# Fitting a Nanobody to Ferrous Iron Transport Protein A

The target was ferrous iron transport protein A from *Thiodictyon*, a small protein whose family is associated with the uptake of ferrous iron in bacteria. The sequence used may be a single domain of it.

Target sequence: MRVGERGRVQGFAEGGRAYRRKLLSMGLTPGVQFQVLRVAPLGDPVEVRVRGSNLSLRRDEAATLRVERLT

The starting design was a nanobody of 122 residues, a single antibody domain that usually meets its target through three loops, CDR1, CDR2 and CDR3.

Starting design: QVQLQESGGGLVQAGGSLRLSCAAAGRTSSIDLMGWFRQAPGKEREFVGTMELSDDDTYYADSVKGRFIISRDNAKNTVYLQMNSLKPEDTAVYYCAALVLDRRLGSLLWYWGQGTQVTVSS

Folding the sequences together gives this model.
């Protein structure tokens, strides 16, 4: 996804139990909307806005998310 | 396809207990994880807790840790949320959710029920 696009969390990649738990604890729960704020040149980190807060995701963490693009 | 149906919600006094149930139907063998989420009026849906179905390992949000317990029956098609020491701030619609393998996408996707209301009065 590109900077400024909004998405909704649909799920996770197979495996990665620890990543799933971390993402859930950060508020990236089913159906939550987020907006991409910044993507570093190599895709690491990716900064998103969720619930009025900014989260920074490592590439491996971001790659675990499965999302629906909203805009 | 997986269908989830919550039950057991209701009105309870602060300090009380309530047990929610979530029955799964459909392709239940593809479910990797089941869990509970909640949405209070005017707030975003919040993570409550999950159980990994392969080994029954559980993980809880800090706000409910020590008060809520996730369990399941031997058939592995029903997951429970035992809610103890309930507080008015636990008032919400509680949703059951399942993380289900979609082999076409090679991904685990969330499915969830329609919710059951829990109201905790002071």
């Amino acid at each position: 996804m590109r900077v400024g696009e909004r998405g909704r969390v649909q799920g996770f990649a197979e495996g990665g139990r620890a990543y799933r738990r971390k993402l859930l604890s950060m508020g990236l729960t089913p159906g939550v909307q987020f907006q991409v704020l910044r993507v570093a040149p190599l895709g690491d980190p990716v900064e998103v806005r969720v619930r009025g807060s900014n989260l920074s995701l490592r590439r491996d963490e971001a790659a675990t998310l499965r999302v629906e693009r909203l805009t | 396809q997986v269908q989830l149906q919550e039950s057991g919600g209701g009105l309870v006094q602060a300090g009380g207990s309530l047990r929610l149930s979530c029955a799964a139907a459909g392709r239940t063998s593809s479910i990797d994880l089941m869990g509970w989420f909640r949405q209070a009026p005017g707030k975003e849906r919040e993570f409550v807790g999950t159980m990994e179905l392969s080994d029954d390992d559980t993980y809880y949000a800090d706000s409910v840790k020590g008060r809520f317990i996730i369990s399941r029956d031997n058939a592995k098609n029903t997951v429970y949320l035992q809610m103890n020491s309930l507080k008015p701030e636990d008032t919400a619609v509680y949703y059951c959710a399942a993380l289900v393998l979609d082999r076409r996408l090679g991904s685990l996707l969330w499915y969830w029920g329609q919710g059951t209301q829990v109201t905790v009065s002071s």

Residues are numbered sequentially along each chain as shown. The structures and binding outcomes alike were computed, the outcomes from predicted interfaces, and none has been measured. For the starting design, the model could not settle on how the nanobody sat against the target, so no contact could be assigned with confidence. Each mutant below was built on the working design, the best found up to that point, and compared with it.

## 1. E52Y/L108S

Two loops were edited at once. In CDR2, the acidic Glu52 became the aromatic Tyr; in CDR3, the greasy Leu108 became the small, polar Ser. What either original residue touched was unclear.

According to the prediction, the E52Y/L108S mutant bound the target worse than the working design, which was kept. The new side chains had no dependable placement either. The pair removed a negative charge and a hydrophobic side chain, and either loss may have mattered; the mutant cannot separate them.

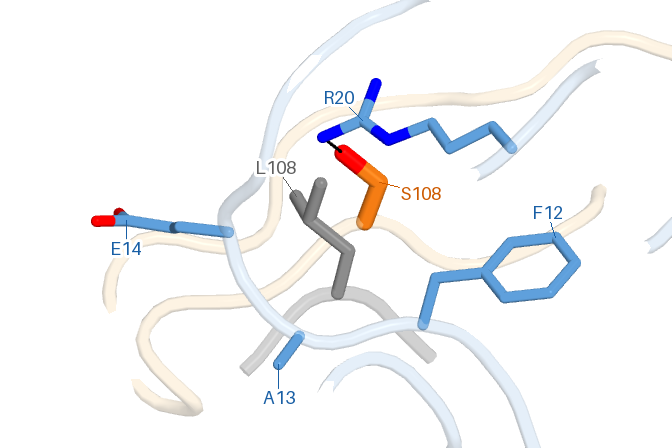
Close-up of L108S, with the old side chain in gray, the new one in orange and target residues Phe12, Ala13, Glu14 and Arg20 in blue. These views use one predicted model apiece and draw its polar contacts as dashes; some don't hold up in repeat predictions, and the text doesn't count them.

## 2. G106L/S107D

Both edits fell in CDR3. Gly106, which has no side chain, became the bulky Leu, and its neighbor Ser107, small and neutral, became the negatively charged Asp. Neither original residue had a contact that could be trusted.

Note on G106L/S107D: predicted binding went down, and neither edit was carried forward. No reliable contacts appeared. Added bulk and added charge are both plausible causes, but they arrived together.

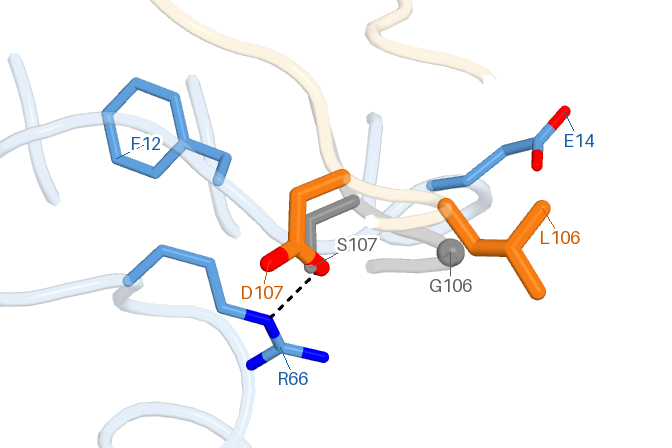
Close-up of G106L and S107D, with target residues Phe12, Glu14 and Arg66.

## 3. E52I

Here Glu52 in CDR2 was edited alone, to Ile. This exchanged a charged, flexible side chain for a branched hydrocarbon. The contacts of Glu52 were still unresolved.

The binder with E52I was a weaker predicted hit than the working design, so Glu52 stayed. Ile52 had no confident placement. With no other edit to share the blame, the result suggests that the acid itself was useful, since Ile cannot supply a negative charge.

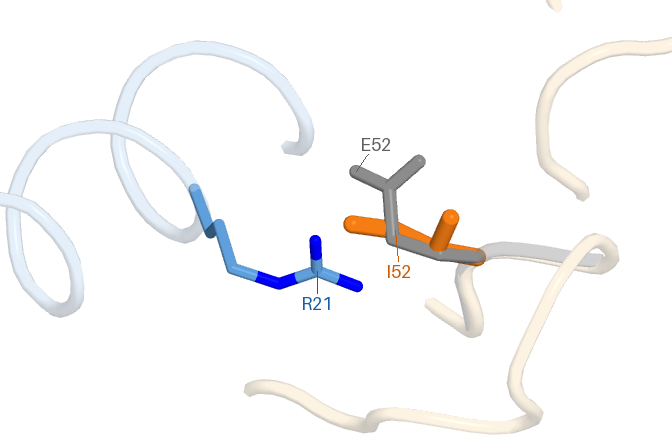
Close-up of E52I, with the old binder laid onto the new pose and target residue Arg21 shown.

## 4. D55L/Y59E

These two CDR2 edits ran in opposite chemical directions. Asp55 lost its charge in becoming Leu, while the aromatic Tyr59 became the acidic Glu. The model had not placed either original residue securely.

According to the prediction, the D55L/Y59E mutant bound worse than the working design, and both edits were dropped. The replacements were no better placed. The loss of an acid at 55 or of an aromatic ring at 59 could be responsible, and this mutant does not say which.

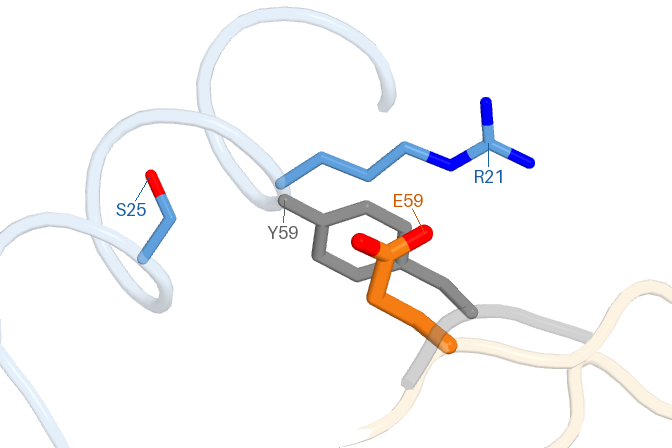
Close-up of Y59E, with target residues Arg21 and Ser25.

## 5. Y59I

Tyr59, near the end of CDR2, was next edited alone to Ile. The edit removed both the ring and its hydroxyl but kept the position largely hydrophobic. Tyr59 still had no contact that could be named.

Note on Y59I: predicted binding stayed put, and the working design kept its Tyr. Ile59 gained no dependable contact. The result suggests that a nonpolar side chain could be tolerated here, even without a ring.

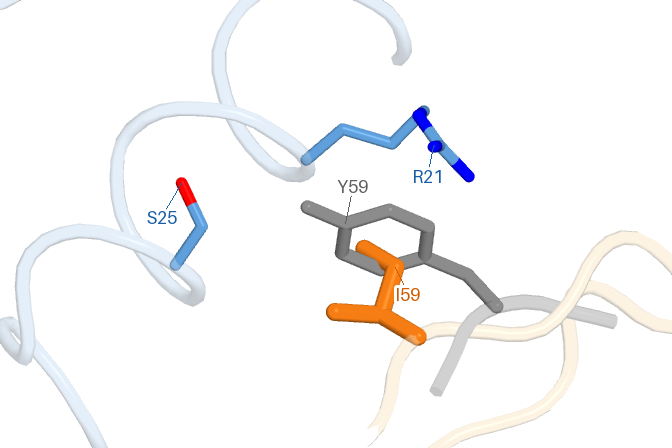
Close-up of Y59I, with target residues Arg21 and Ser25.

## 6. S54R

Ser54, a small polar residue in CDR2, became Arg, which is long and positively charged. The partner of Ser54, if it had one, was not clear.

The binder with S54R was a predicted hit comparable to the working design, which remained unchanged. Arg54 could not be placed with confidence, and the model offered no contacts to explain the neutral result.

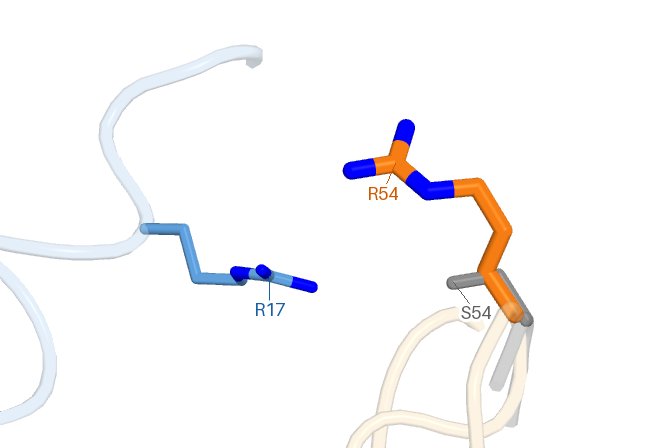
Close-up of S54R, with target residue Arg17.

## 7. Y59F

Position 59 was edited again, this time from Tyr to Phe. The ring stayed and only the hydroxyl was removed. As before, the contacts of Tyr59 were unresolved.

According to the prediction, the Y59F mutant bound better than the working design and replaced it. Phe59 now packed against the target's Arg21. A likely reason is that the ring could lie against the arginine side chain while the hydroxyl had contributed little.

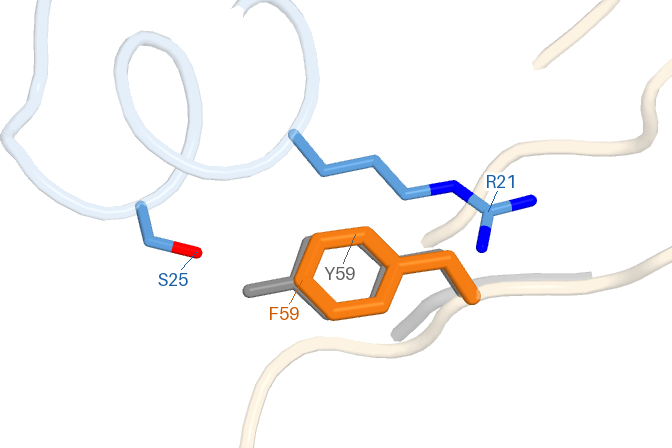
Close-up of Y59F, with target residues Arg21 and Ser25.

## 8. S107I

With the interface now resolved, Ser107 in CDR3 could be seen hydrogen bonding to the target's Arg66 and resting against it. The edit replaced it with Ile, which is larger and wholly nonpolar.

Note on S107I: predicted binding went down, and Ser107 was retained. Ile107 had no confident contacts. Its side chain cannot form hydrogen bonds, which probably explains at least part of the loss.

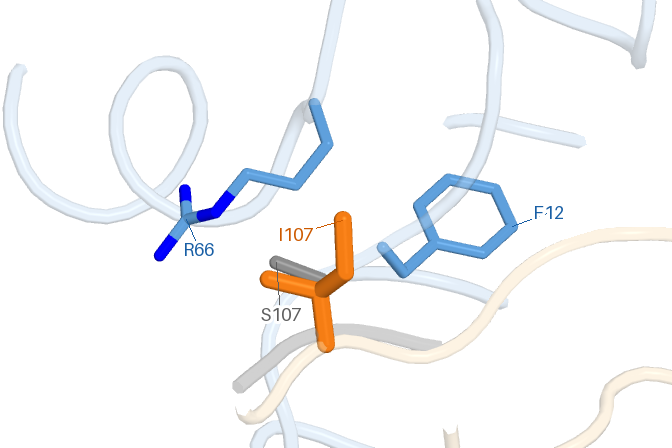
Close-up of S107I, with target residues Phe12 and Arg66.

## 9. G106R/W110S

Two CDR3 positions changed together. Gly106, which became Arg, had only grazed the target's Glu14. Trp110, which became Ser, had paired backbone to backbone with Gln10 and packed against Phe12 and Pro30.

The binder with G106R/W110S was a stronger predicted hit than the working design, and both edits were carried forward. Arg106 formed a backbone hydrogen bond with Glu14. Ser110 kept the backbone pairing with Gln10, added a side-chain hydrogen bond to that residue's backbone, and still packed on Pro30. Elsewhere, the binder's Glu52 gained a salt bridge with Arg21, while Asp32, Ser54 and Leu108 each lost a contact. The extra hydrogen bonds may have outweighed the lost aromatic packing, though neither edit can be credited alone.

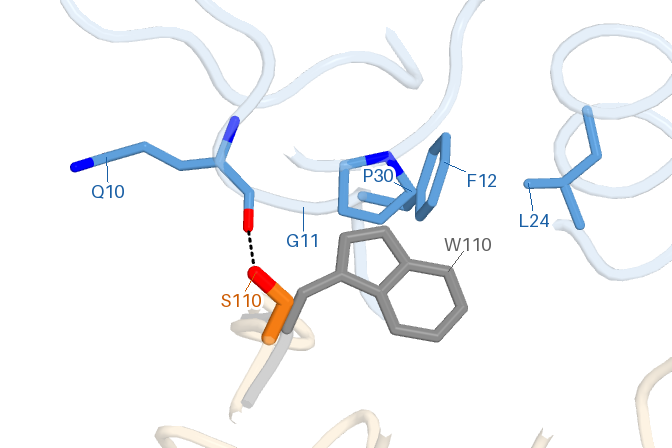
Close-up of W110S, with target residues Gln10, Gly11, Phe12, Leu24 and Pro30.

## 10. L108H

Leu108 in CDR3 held Phe12 of the target through a backbone hydrogen bond. The edit to His left the backbone in place but supplied a polar ring.

According to the prediction, the L108H mutant bound far worse than the working design, so Leu108 was kept. His108 retained the backbone bond and packed against Glu14, but nearby Ser110 lost both of its hydrogen bonds with Gln10. The polar ring may have fitted poorly enough to disturb the loop.

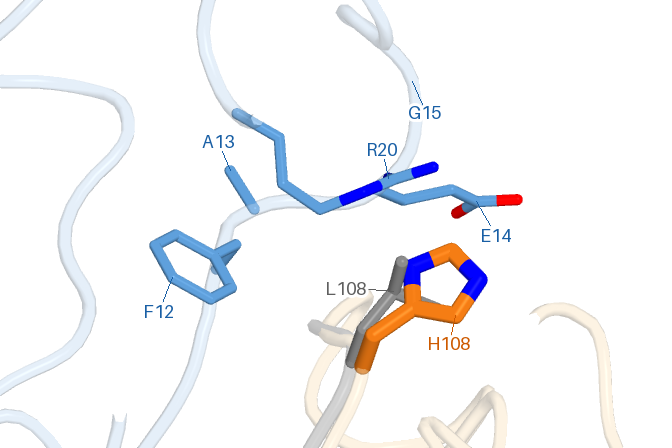
Close-up of L108H, with target residues Phe12, Ala13, Glu14, Gly15 and Arg20.

## 11. L101N/L108V

Leu101, also in CDR3, packed against Glu14 and was changed to the polar Asn. In the same mutant, Leu108, with its backbone bond to Phe12, was trimmed to Val.

Note on L101N/L108V: predicted binding went down sharply, and neither edit was adopted. Asn101 made only marginal contact with Glu14. Val108 kept the backbone bond and packed on Phe12, and Leu99 gained packing on Arg20. The weakened contact at 101 hardly accounts for so large a drop, which the contacts leave unexplained.

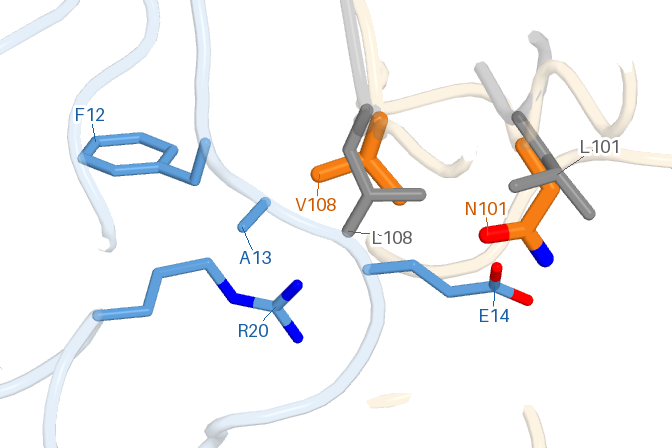
Close-up of L101N and L108V, with target residues Phe12, Ala13, Glu14 and Arg20.

## 12. E52W/D55W/L108Q

This mutant replaced two acids in CDR2 with Trp and Leu108 in CDR3 with Gln. Glu52 had formed salt bridges with Arg17, Arg20 and Arg21, and Asp55 one with Arg17. Leu108 had its backbone bond to Phe12.

The binder with E52W/D55W/L108Q was a far weaker predicted hit than the working design, which stood. None of the three new residues had a confident contact. Removing two negative charges that faced a cluster of arginines is the likeliest cause, although L108Q may have contributed.

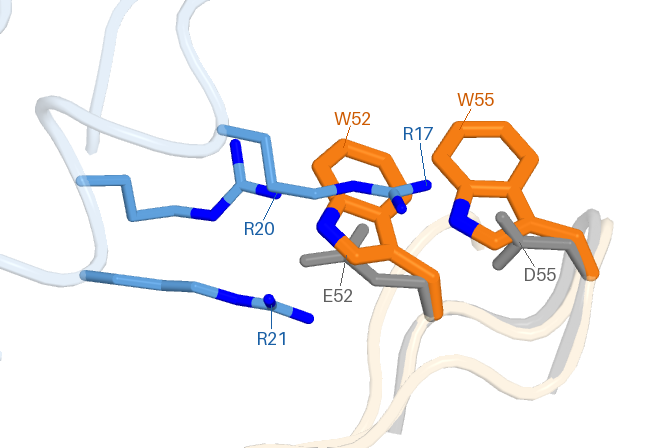
Close-up of E52W and D55W, with the mutant laid onto the earlier design's pose and target residues Arg17, Arg20 and Arg21 shown.

## 13. D57W/F59L/L101N

Three positions changed. In CDR2, Asp57, which bridged to Arg17 and Arg21, became Trp, and Phe59, which packed on Arg21, became Leu. In CDR3, Leu101, which packed on Glu14, became Asn.

According to the prediction, the D57W/F59L/L101N mutant bound better than the working design, and all three edits were carried forward. Trp57 packed on Arg21 and Leu24, Leu59 on Leu24 and Ser25, and Asn101 now hydrogen bonded to Glu14. Ser54 also gained a hydrogen bond to Arg17, and Asp55 a salt bridge with Arg21. Greater hydrophobic cover over Leu24 probably helped, while other acids still met the arginines. The edits were not separated.

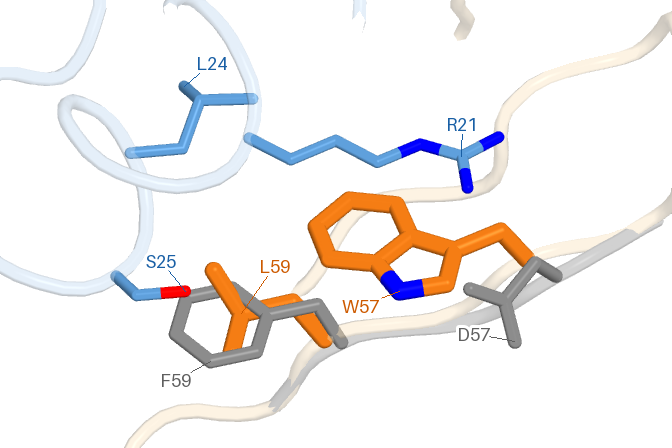
Close-up of D57W and F59L, with the old binder laid onto the new pose and target residues Arg21, Leu24 and Ser25 shown.

## 14. L59A/N101L/R103L

Leu59 in CDR2, packed on Leu24 and Ser25, was cut back to Ala. In CDR3, Asn101, hydrogen bonded to Glu14, became Leu, and Arg103, in a salt bridge with the same glutamate, also became Leu.

Note on L59A/N101L/R103L: predicted binding went down, and the working design was unchanged. Ala59 held no steady contact, Leu101 still packed on Glu14, and Leu103 scarcely reached it. Lost packing at 59 and lost polar contacts with Glu14 are both likely contributors, in unknown proportion.

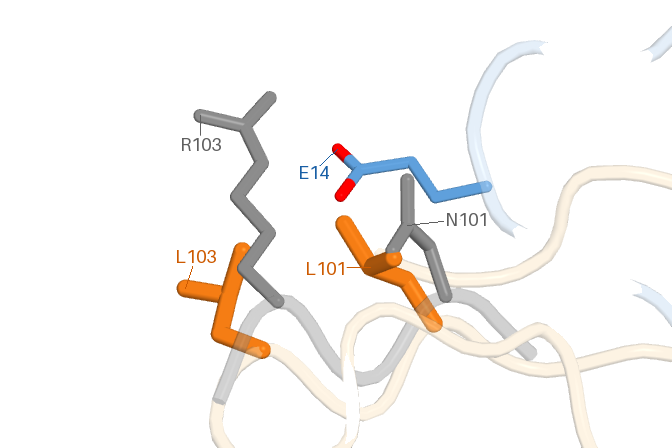
Close-up of N101L and R103L, with target residue Glu14.

## 15. L109T

Leu109 in CDR3 only brushed Gln10. The edit made it Thr, which is smaller and more polar.

The binder with L109T was a weaker predicted hit than the working design, and Leu109 remained. Thr109 touched Gln10 just as lightly. The losses lay elsewhere: packing of Phe37 on Pro30 and of Trp57 on Leu24, and the hydrogen bond from Asn101 to Glu14. Position 109 may therefore have acted indirectly, but its own contacts do not show how.

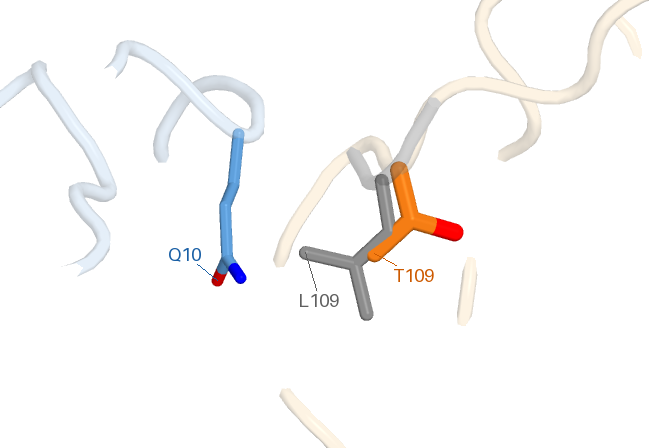
Close-up of L109T, with target residue Gln10.

## 16. L108G

Leu108 now packed on Arg20 as well as holding its backbone bond to Phe12. The edit to Gly removed the side chain altogether.

According to the prediction, the L108G mutant bound worse than the working design and was set aside. Gly108 kept the backbone bond but had nothing to pack with. Asp32 gained a salt bridge with Arg20, yet Asn101 lost its contacts with Glu14. The missing hydrophobic side chain is a reasonable explanation.

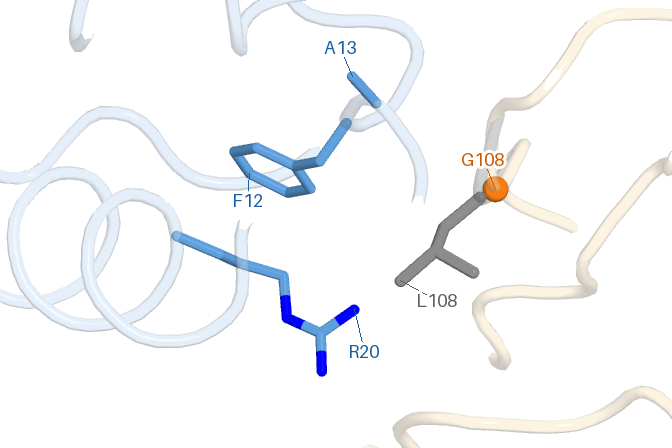
Close-up of L108G, with target residues Phe12, Ala13 and Arg20.

## 17. S54Y

Ser54 in CDR2 hydrogen bonded to Arg17. The edit to Tyr offered a large aromatic ring instead.

Note on S54Y: predicted binding stayed put, and Ser54 was kept. Tyr54 packed on Arg17 in place of the hydrogen bond. One contact seems to have compensated for the other.

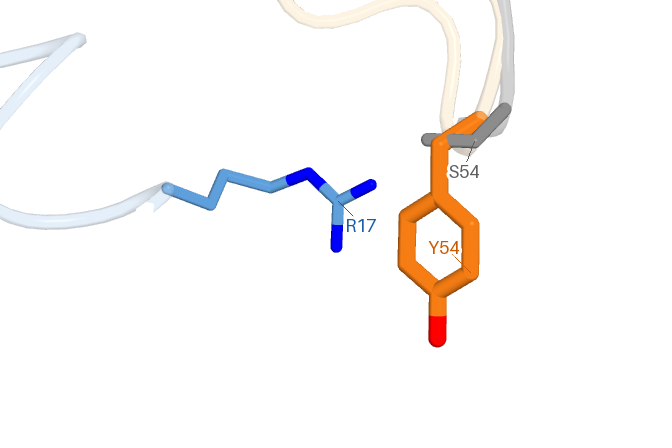
Close-up of S54Y, with target residue Arg17.

## 18. L108V

Leu108, with its backbone bond to Phe12 and its packing on Arg20, was edited to Val, this time alone and with Asn101 already in place.

The binder with L108V was a stronger predicted hit than the working design and took its place. Val108 kept the backbone bond and packed on Phe12 instead of Arg20. Asp32 gained salt bridges with Arg17 and Arg20, although packing by Leu99 on Pro30 and by Asn101 on Glu14 was lost. The shorter side chain still offered a hydrophobic surface, and the new charge pairs may have added to the gain.

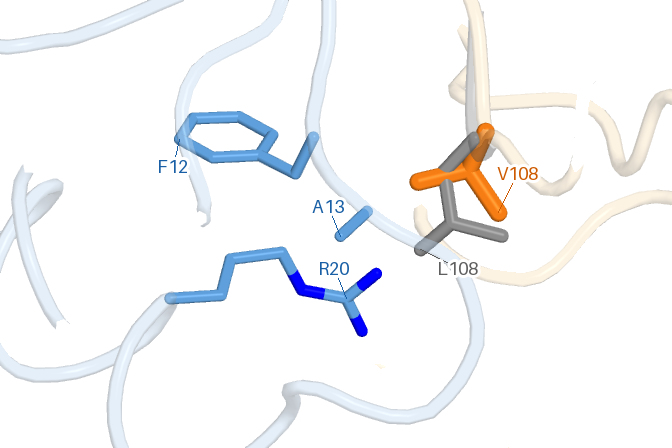
Close-up of L108V, with target residues Phe12, Ala13 and Arg20.

## 19. E52D/W57D

Both edits lay in CDR2. Glu52, which packed on Arg17 and Arg21 and bridged to Arg17, Arg20 and Arg21, became the shorter acid Asp. Trp57, packed on Arg21 and Leu24, also became Asp.

According to the prediction, the E52D/W57D mutant bound far worse than the working design, and neither edit was kept. Neither new residue had a confident contact. Asp52 kept the charge but had less reach, and Asp57 gave up the broad aromatic surface; the two effects cannot be divided.

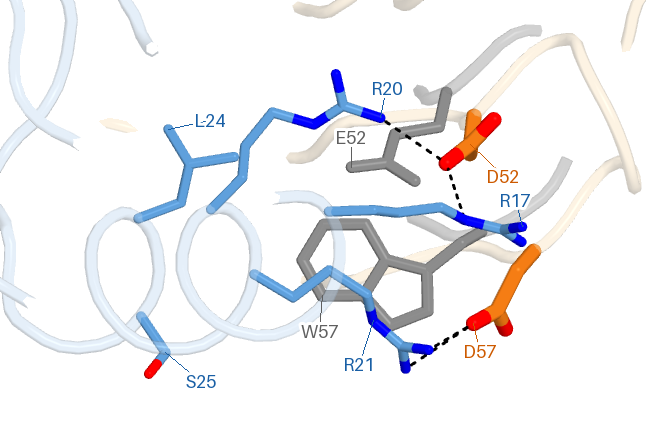
Close-up of E52D and W57D, with target residues Arg17, Arg20, Arg21, Leu24 and Ser25.

## The Final Design

The best design overall was the L108V mutant, which also carried D57W, Y59L (reached by way of Phe), L101N, G106R and W110S. It was predicted to bind far better than the starting design, through a confidently modelled interface.

Final design: QVQLQESGGGLVQAGGSLRLSCAAAGRTSSIDLMGWFRQAPGKEREFVGTMELSDDWTLYADSVKGRFIISRDNAKNTVYLQMNSLKPEDTAVYYCAALVNDRRLRSVLSYWGQGTQVTVSS

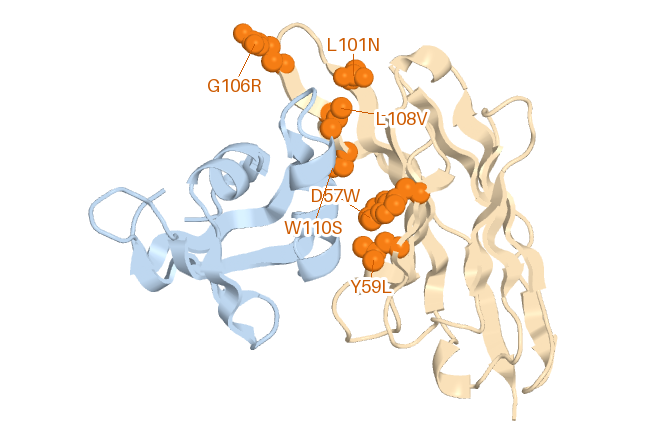
The whole final complex, with the target in pale blue, the binder in pale orange and the side chains that differ from the start as orange spheres.

## What This Target Wants from a Binder

The predictions favor acids facing the target's Arg17, Arg20 and Arg21. Glu52 is the clearest case: every replacement tried there was predicted to weaken binding, though only Ile was tested alone. Asp32 and Asp55 support it, while position 54 tolerated Ser, Arg or Tyr.

Beside the arginines, Leu24 calls for hydrophobic cover. Position 59 favors a nonpolar side chain with some size, such as Phe or Leu; Glu and Ala appeared only in weaker mutants, each alongside other edits. Trp57 looks valuable, but was never tested alone.

In CDR3, position 108 favors a modest hydrophobic residue. Val was best in the final setting, yet it had appeared with L101N in a much weaker mutant, so its value depends on its surroundings. His and Gly were each worse alone. Ser107 suits Arg66, and a small polar residue at 110 can bond with the backbone of Gln10, although W110S was tested only with G106R. Near Glu14, Arg103 and Asn101 offer fitting polar partners, with the evidence for each still mixed with other edits.

The changes to avoid are those that strip acids from the arginine cluster, put polar groups or no side chain at 108, or place a purely greasy residue at 107.